# Antibody replacements at the surface of Cas2

The target was CRISPR-associated endoribonuclease Cas2 from Mycobacterium tuberculosis.

Target sequence: MPTRSREEYFNLPLKVDESSGTIGKMFVLVIYDISDNRRRASLAKILAGFGYRVQESAFEAMLTKGQLAKLVARIDRFAIDCDNIRIYKIRGVAAVTFYGRGRLVSAEEFVFF

Starting antibody Fv (heavy chain H: and light chain L:, each numbered sequentially, with target residues left unprefixed): VH: QVQLVQSGAEVKKPGASVKVSCKAFGYTFTDDYIHWVRQAPGQGLEWVGWIFVRLDVANYAQKFQGRVTMTRDTSISTAYMELSRLRSDDTAVYYCARDRSRRYRFDIWGQGTMVTVSS VL: DIQMTQSPSSVSASVGDRVTIACRASESDSKYLNWYQQRPGKAPQLLIYAASSLQSGVPSRFSGSGSGTDFTLTINSLQPEDFATYYCQQFGVDGVTFGGGTKLEIK

All structures and binding effects described here were predicted by computation, and none was measured.

## 1. L:Y32Q

The first mutant was L:Y32Q, and the predicted call was reduced binding. In CDR-L1, L:Tyr32 had rested against the target's Arg77, whereas glutamine made no lasting contact. The antibody shifted, and H:Tyr33 and H:Phe52 left Val72. The ring had probably helped to seat the binder. The starting design remained the parent sequence.

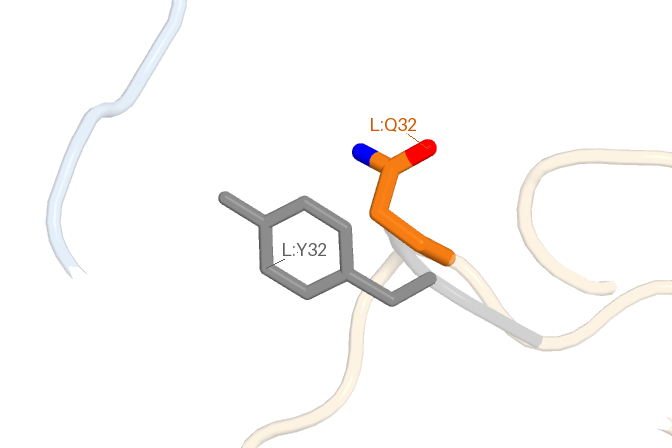
L:Y32Q, with the old binder overlaid on the new pose, the old side chain gray and the new one orange; target residues, blue elsewhere, are too distant to draw. Throughout, dashed lines are the polar contacts of just the one model drawn; only those that persist from model to model count as bonds in the text.

## 2. H:V53I/H:R102G/H:Y104H/L:G92F

After H:V53I/H:R102G/H:Y104H/L:G92F, the modelled interface was plausibly less stable. In CDR-H3, H:Gly102 kept a backbone hydrogen bond to Asp76 but lost arginine's packing and its salt bridge to Asp81. H:His104 lay against Asp76 without tyrosine's hydrogen bonds to Asp76 and Arg77. L:Phe92 only grazed Arg77, and H:Ile53, like the valine before it, had no steady contact. The CDR-H3 losses were a likely cause, though no replacement was isolated.

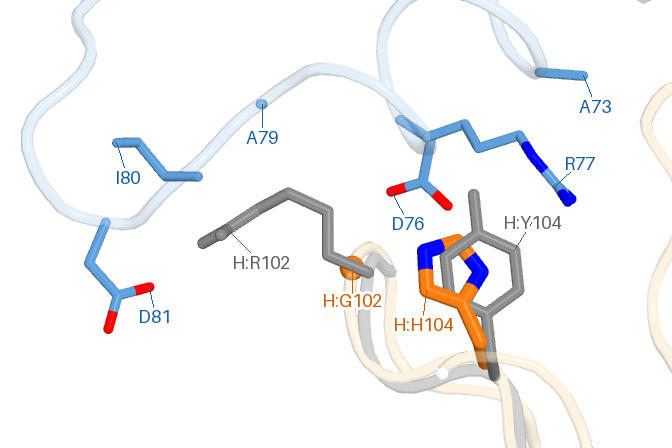
H:Y104H and H:R102G beside target Asp76, Arg77, Ala79 and Asp81.

## 3. H:Y104L/L:G92F

Predicted affinity after H:Y104L/L:G92F was greatly reduced. Leucine, whose side chain cannot form hydrogen bonds, merely brushed Asp76 and Arg77. In CDR-L3, L:Phe92 preserved glycine's backbone bond to Arg77, which pointed tentatively to the missing tyrosine as the larger cost.

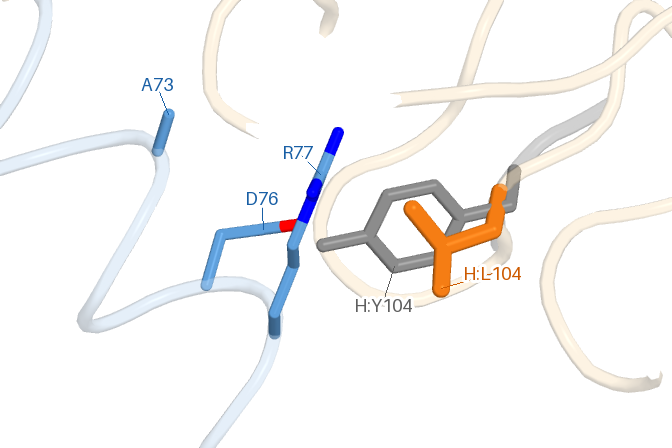
H:Y104L with target Ala73, Asp76 and Arg77.

## 4. H:Y104Q

Once H:Y104Q was introduced, the computed interaction persisted at about the same strength. Glutamine gave up tyrosine's packing and its bonds to the target backbone but still hydrogen-bonded to Asp76. In this setting, a polar link to that carboxylate seemed able to stand in for the ring. The parent sequence was kept.

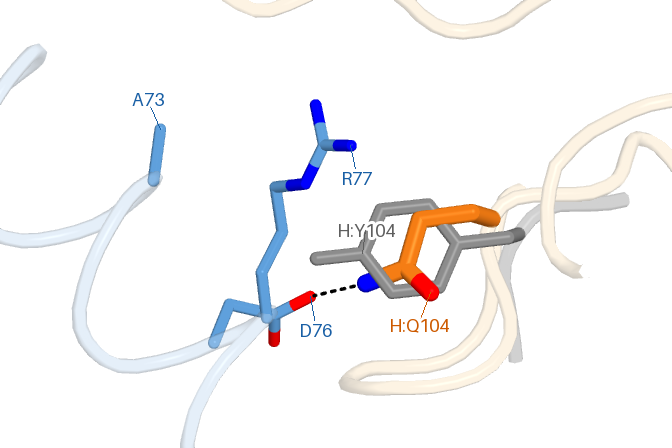
H:Y104Q with target Ala73, Asp76 and Arg77.

## 5. H:Y33V/H:L55E/L:G92D/L:D94E

As a variant of the parent sequence, H:Y33V/H:L55E/L:G92D/L:D94E was predicted to be a far weaker binder. It could not be placed reliably, so its contacts were unknown. Previously, H:Tyr33 in CDR-H1 had covered Val72 and Asp76, and H:Leu55 in CDR-H2 had leaned on Ile87. Shrinking one and charging the other may have spoiled the fit to those nonpolar patches.

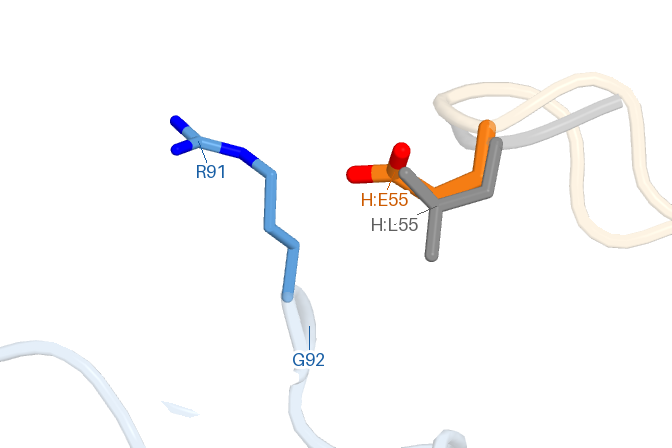
H:L55E near target Arg91 and Gly92, with the old binder overlaid on the new pose.

## 6. H:L55F/L:Y32L/L:D94E/L:G95P

H:L55F/L:Y32L/L:D94E/L:G95P sharply weakened predicted binding. No dependable arrangement emerged. The replacements altered side chains that had met Ile87 and Arg77, while L:Asp94 and L:Gly95 had made no steady contact. Exchanging flexible glycine for proline might have reshaped CDR-L3, but the effects could not be separated.

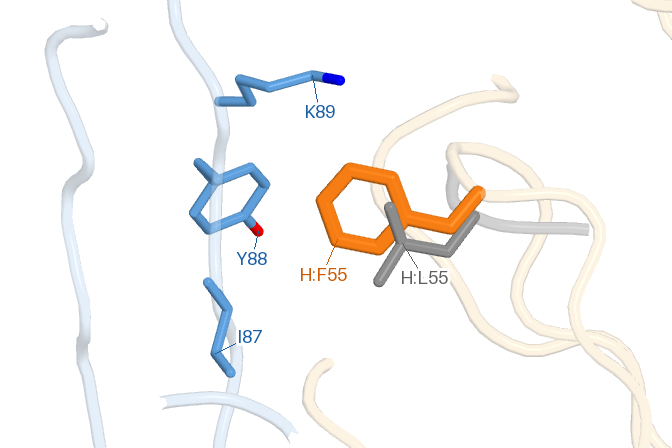
H:L55F near target Ile87, Tyr88 and Lys89, with the old binder overlaid on the new pose.

## 7. H:S101R/H:R102F

Next came H:S101R/H:R102F, for which the predicted call was much weaker binding. H:Ser101 had hydrogen-bonded to Asp76, which the new arginine hardly reached. H:Phe102 still lay against Asp76 and Ala79 but lost the backbone bond and the Asp81 salt bridge. H:Tyr104 also lost much of its hold. Moving the positive charge one position along the loop apparently failed to preserve its polar network.

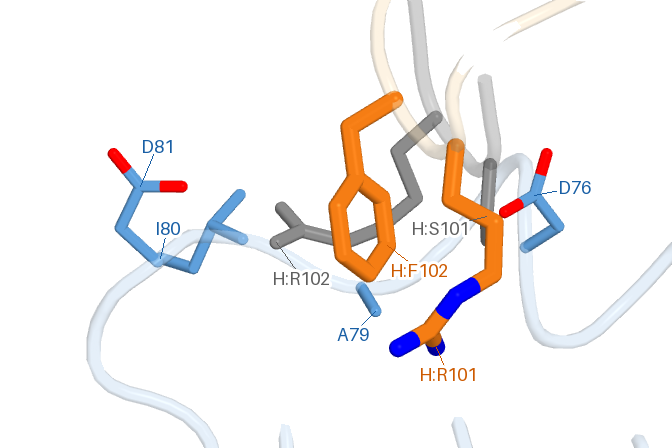
H:S101R and H:R102F with target Asp76, Ala79, Ile80 and Asp81.

## 8. H:S101E/L:Y32R

The predicted interface after H:S101E/L:Y32R was plausibly more stable, and this mutant became the parent sequence. L:Arg32 lay along Arg77 as tyrosine had, and added hydrogen bonds to the backbone of Asp76 and Arg77. Arginine readily donates to backbone carbonyls, which may have outweighed the repulsion between the neighbouring positive charges.

H:Glu101 lost serine's bond to Asp76 and found no steady partner. As the pose shifted, H:Tyr33 gained a hydrogen bond to Asp76, H:Trp50 met Val72 and H:Leu55 met Leu68, while H:Arg102 released Asp76 and Asp81. Neither replacement could be credited alone.

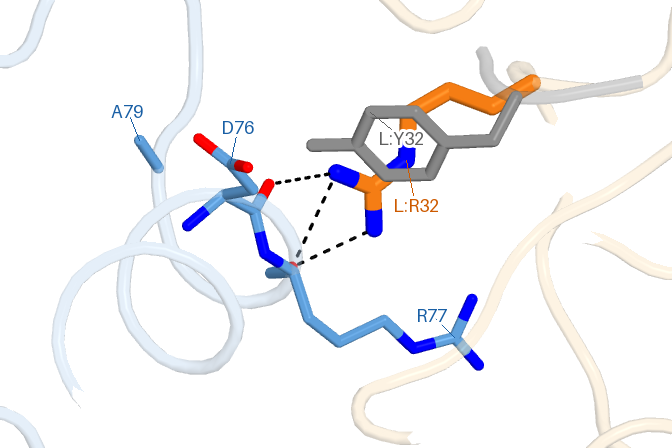
L:Y32R with target Asp76, Arg77 and Ala79, the old binder overlaid on the new pose.

## 9. H:Y104F

Expected affinity after H:Y104F fell steeply. In the new parent sequence, H:Tyr104 had pressed against Asp76 and hydrogen-bonded to it. Phenylalanine lacks only the hydroxyl, yet the mutant had no trustworthy pose. As with the earlier glutamine, this suggested that a polar partner for Asp76 mattered.

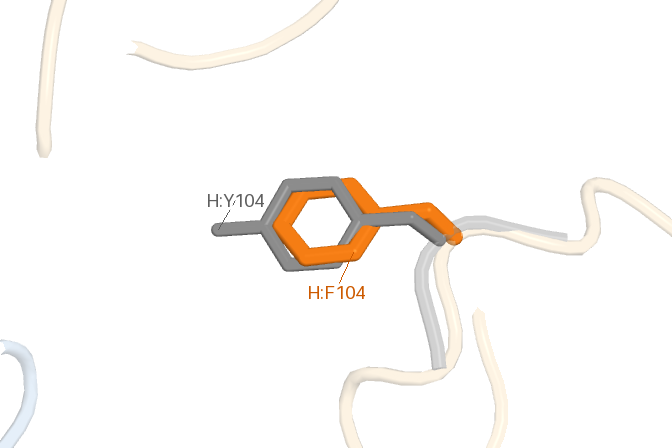
H:Y104F, with the old binder overlaid on the new pose and no target residue near enough to draw.

## 10. H:Y104F/L:G92D

Once H:Y104F/L:G92D was introduced, the predicted interaction weakened greatly. The binder's placement was again uncertain. L:Gly92 had only skimmed Arg77, and although an aspartate there could in principle attract that arginine, it did not make up for the missing hydroxyl.

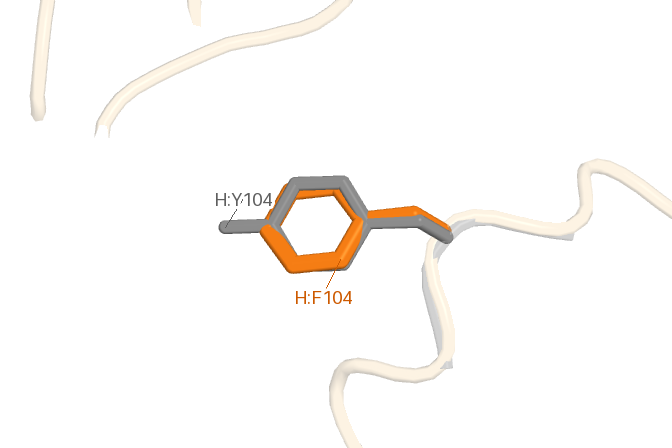
H:Y104F in this double mutant, with the old binder overlaid on the new pose and no target residue within drawing range.

## 11. H:L55F/H:E101S/H:R105P/L:R32Y

Relative to the parent sequence, H:L55F/H:E101S/H:R105P/L:R32Y was computed to be a weaker binder. H:Phe55 kept the backbone bond to Lys89 and spread beyond Leu68 onto Val72, Ile87 and Lys89. However, L:Tyr32 lost arginine's bonds to the target backbone and scarcely touched Arg77, and H:Tyr33 lost its bond to Asp76. H:Ser101 only brushed Asp76, and neither H:Arg105 nor H:Pro105 engaged the target. The broader packing seemingly could not offset the polar losses or a possible strain from proline.

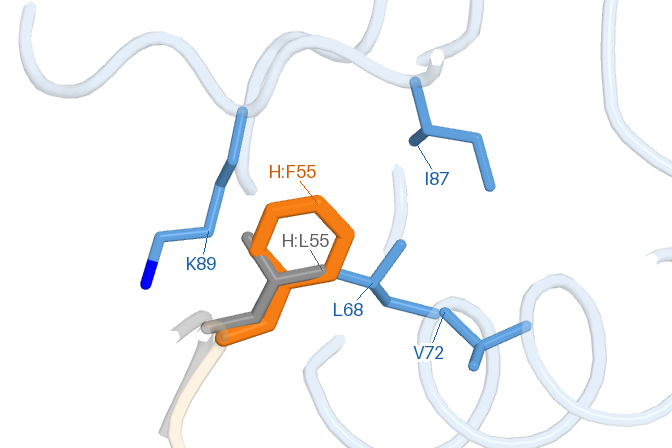
H:L55F with target Leu68, Val72, Ile87 and Lys89.

## 12. H:Y33F/H:Y104F

H:Y33F/H:Y104F severely weakened modelled binding. Each tyrosine had hydrogen-bonded to Asp76, and without their hydroxyls no reliable complex was obtained. Because H:Y104F had already been very costly alone, this mutant revealed little about H:Y33F.

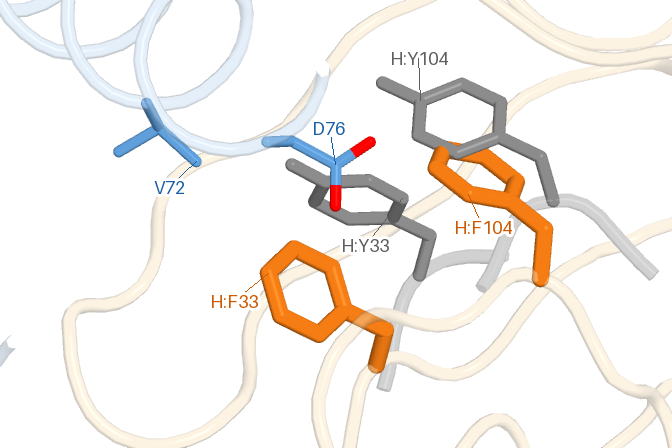
H:Y33F and H:Y104F with target Val72 and Asp76.

## 13. L:D29Q

For L:D29Q, the predicted call was greatly reduced binding. In the parent sequence, L:Asp29 of CDR-L1 had formed a salt bridge with Arg77, and with neutral glutamine the binder could not be positioned with confidence. The negative charge may have been especially useful with L:Arg32 so close to the target's arginine.

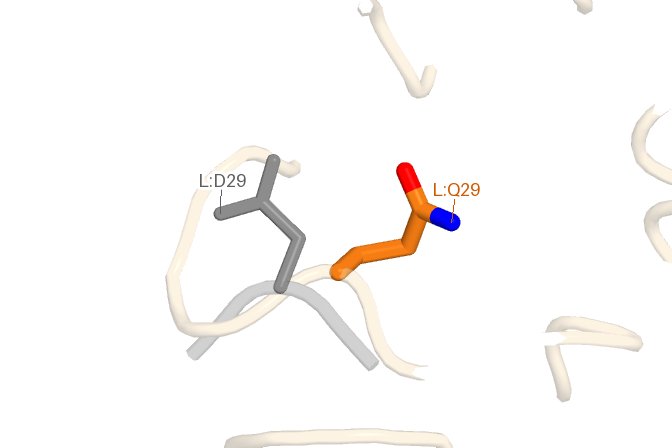
L:D29Q, with the old binder overlaid on the new pose and no target residue close enough to show.

## 14. H:D99K/H:Y104F/L:G92D/L:V93L

After H:D99K/H:Y104F/L:G92D/L:V93L, the computed interface was plausibly more stable, and all four replacements entered the parent sequence. In CDR-H3, H:Asp99 had made no steady contact, whereas H:Lys99 formed a salt bridge with Asp76. H:Phe104 sat against Asp76 and Arg77, L:Asp92 made a backbone hydrogen bond to Arg77, and L:Leu93 kept valine's contact with Arg74 but not Arg77. H:Arg102 regained its backbone bond to Asp76, while H:Tyr33 lost its hydrogen bond there.

H:Y104F/L:G92D had fared very poorly on the same parent sequence, so the difference lay with H:D99K, L:V93L or both. A reasonable inference was that lysine supplied the polar partner for Asp76, making the tyrosine hydroxyl dispensable.

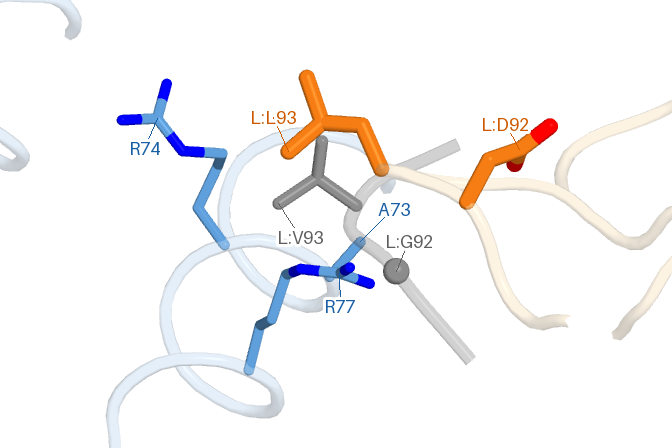
L:V93L and L:G92D with target Ala73, Arg74 and Arg77.

## 15. H:Y33M/H:F104S

Predicted affinity after H:Y33M/H:F104S was much lower. H:Met33 still reached Asp76 but no longer covered Val72, and small H:Ser104 lost the ring's contacts with Asp76 and Arg77. A new salt bridge between L:Asp94 and Arg74 did not compensate. Aromatic bulk probably mattered at one or both positions.

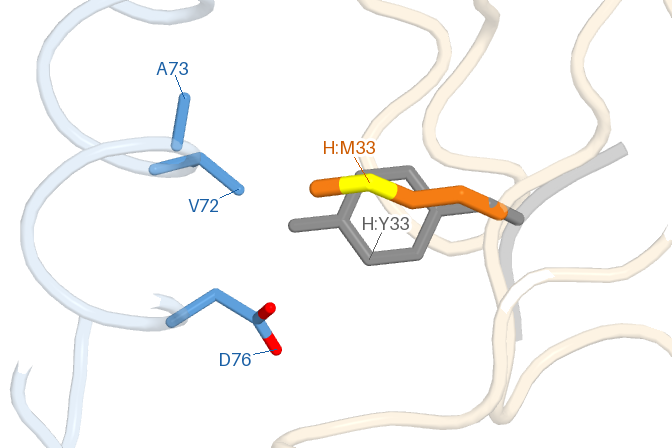
H:Y33M with target Val72, Ala73 and Asp76.

## 16. H:Y33F

Once H:Y33F was introduced, the predicted interaction strengthened slightly, and the replacement was kept. Phenylalanine covered Val72 and Asp76 just as tyrosine had. The hydroxyl no longer bonded to Asp76 in this parent sequence, which may be why it could be spared, but the contacts did not explain the small gain.

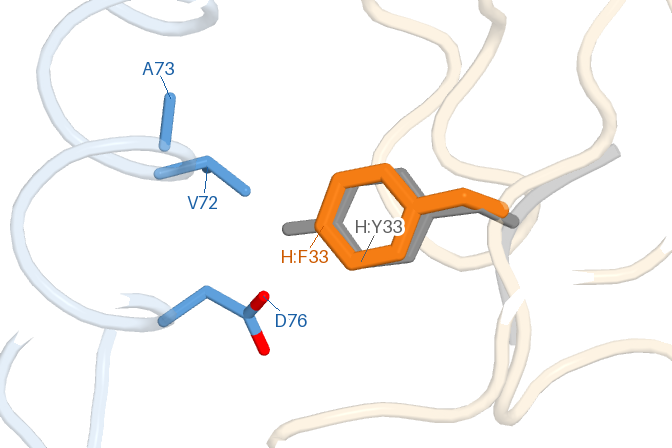
H:Y33F with target Val72, Ala73 and Asp76.

## What the predictions favored against Cas2

The best design overall was mutant 16, which carried H:Y33F/H:D99K/H:S101E/H:Y104F/L:Y32R/L:G92D/L:V93L. It was predicted to bind far better than the starting antibody, with a confidently modelled interface.

Final sequence: VH: QVQLVQSGAEVKKPGASVKVSCKAFGYTFTDDFIHWVRQAPGQGLEWVGWIFVRLDVANYAQKFQGRVTMTRDTSISTAYMELSRLRSDDTAVYYCARKRERRFRFDIWGQGTMVTVSS VL: DIQMTQSPSSVSASVGDRVTIACRASESDSKRLNWYQQRPGKAPQLLIYAASSLQSGVPSRFSGSGSGTDFTLTINSLQPEDFATYYCQQFDLDGVTFGGGTKLEIK

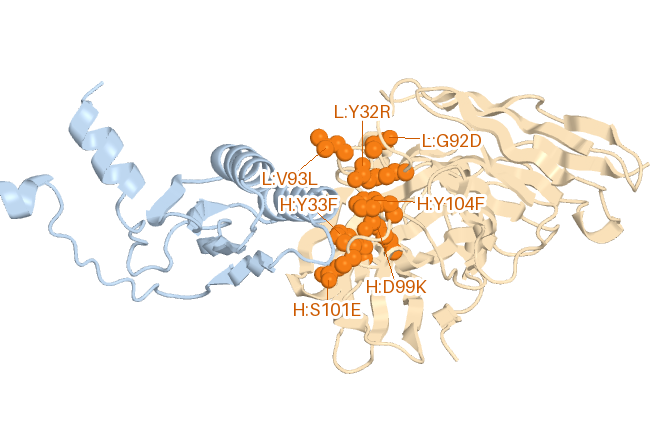
The whole final complex, with the target pale blue, the binder pale orange and the side chains that differ from the start as orange spheres.

The predictions favored a binder centred on the target's helical Asp76 and Arg77. Asp76 appeared to need a polar partner from CDR-H3, either a hydrogen bond from H:Tyr104 or H:Gln104, or a salt bridge from H:Lys99. With the lysine present, H:Phe104 and H:Phe33 provided aromatic packing without hydroxyls. Arg77 was held by L:Arg32, which lay alongside it and bonded to its backbone, and by backbone bonds from L:Phe91 and L:Asp92. Acidic L:Asp29 was strongly favored where tested, although its salt bridge was not among the final contacts.

Around this centre, the best design matched nonpolar surfaces and paired opposite charges. H:Trp50, H:Phe52 and H:Val57 covered Leu68, Ala69 and Val72, H:Leu55 met Lys89, and L:Leu93 lay against Arg74. H:Arg102 and H:Arg103 paired with Asp81, H:Asp56 with Lys65, and L:Asp94 with Lys70, though none of these positions was tested alone.

The predictions disfavored removing the H:Tyr104 hydroxyl without a substitute partner for Asp76, and placing glutamine at light-chain position 29 or 32. Mutants that removed H:Arg102, lost the ring at heavy-chain position 33 or put proline into a CDR3 loop also fared poorly, always alongside other replacements. These preferences depended on context, since H:Y104F was very costly alone yet belonged to the best predicted combination.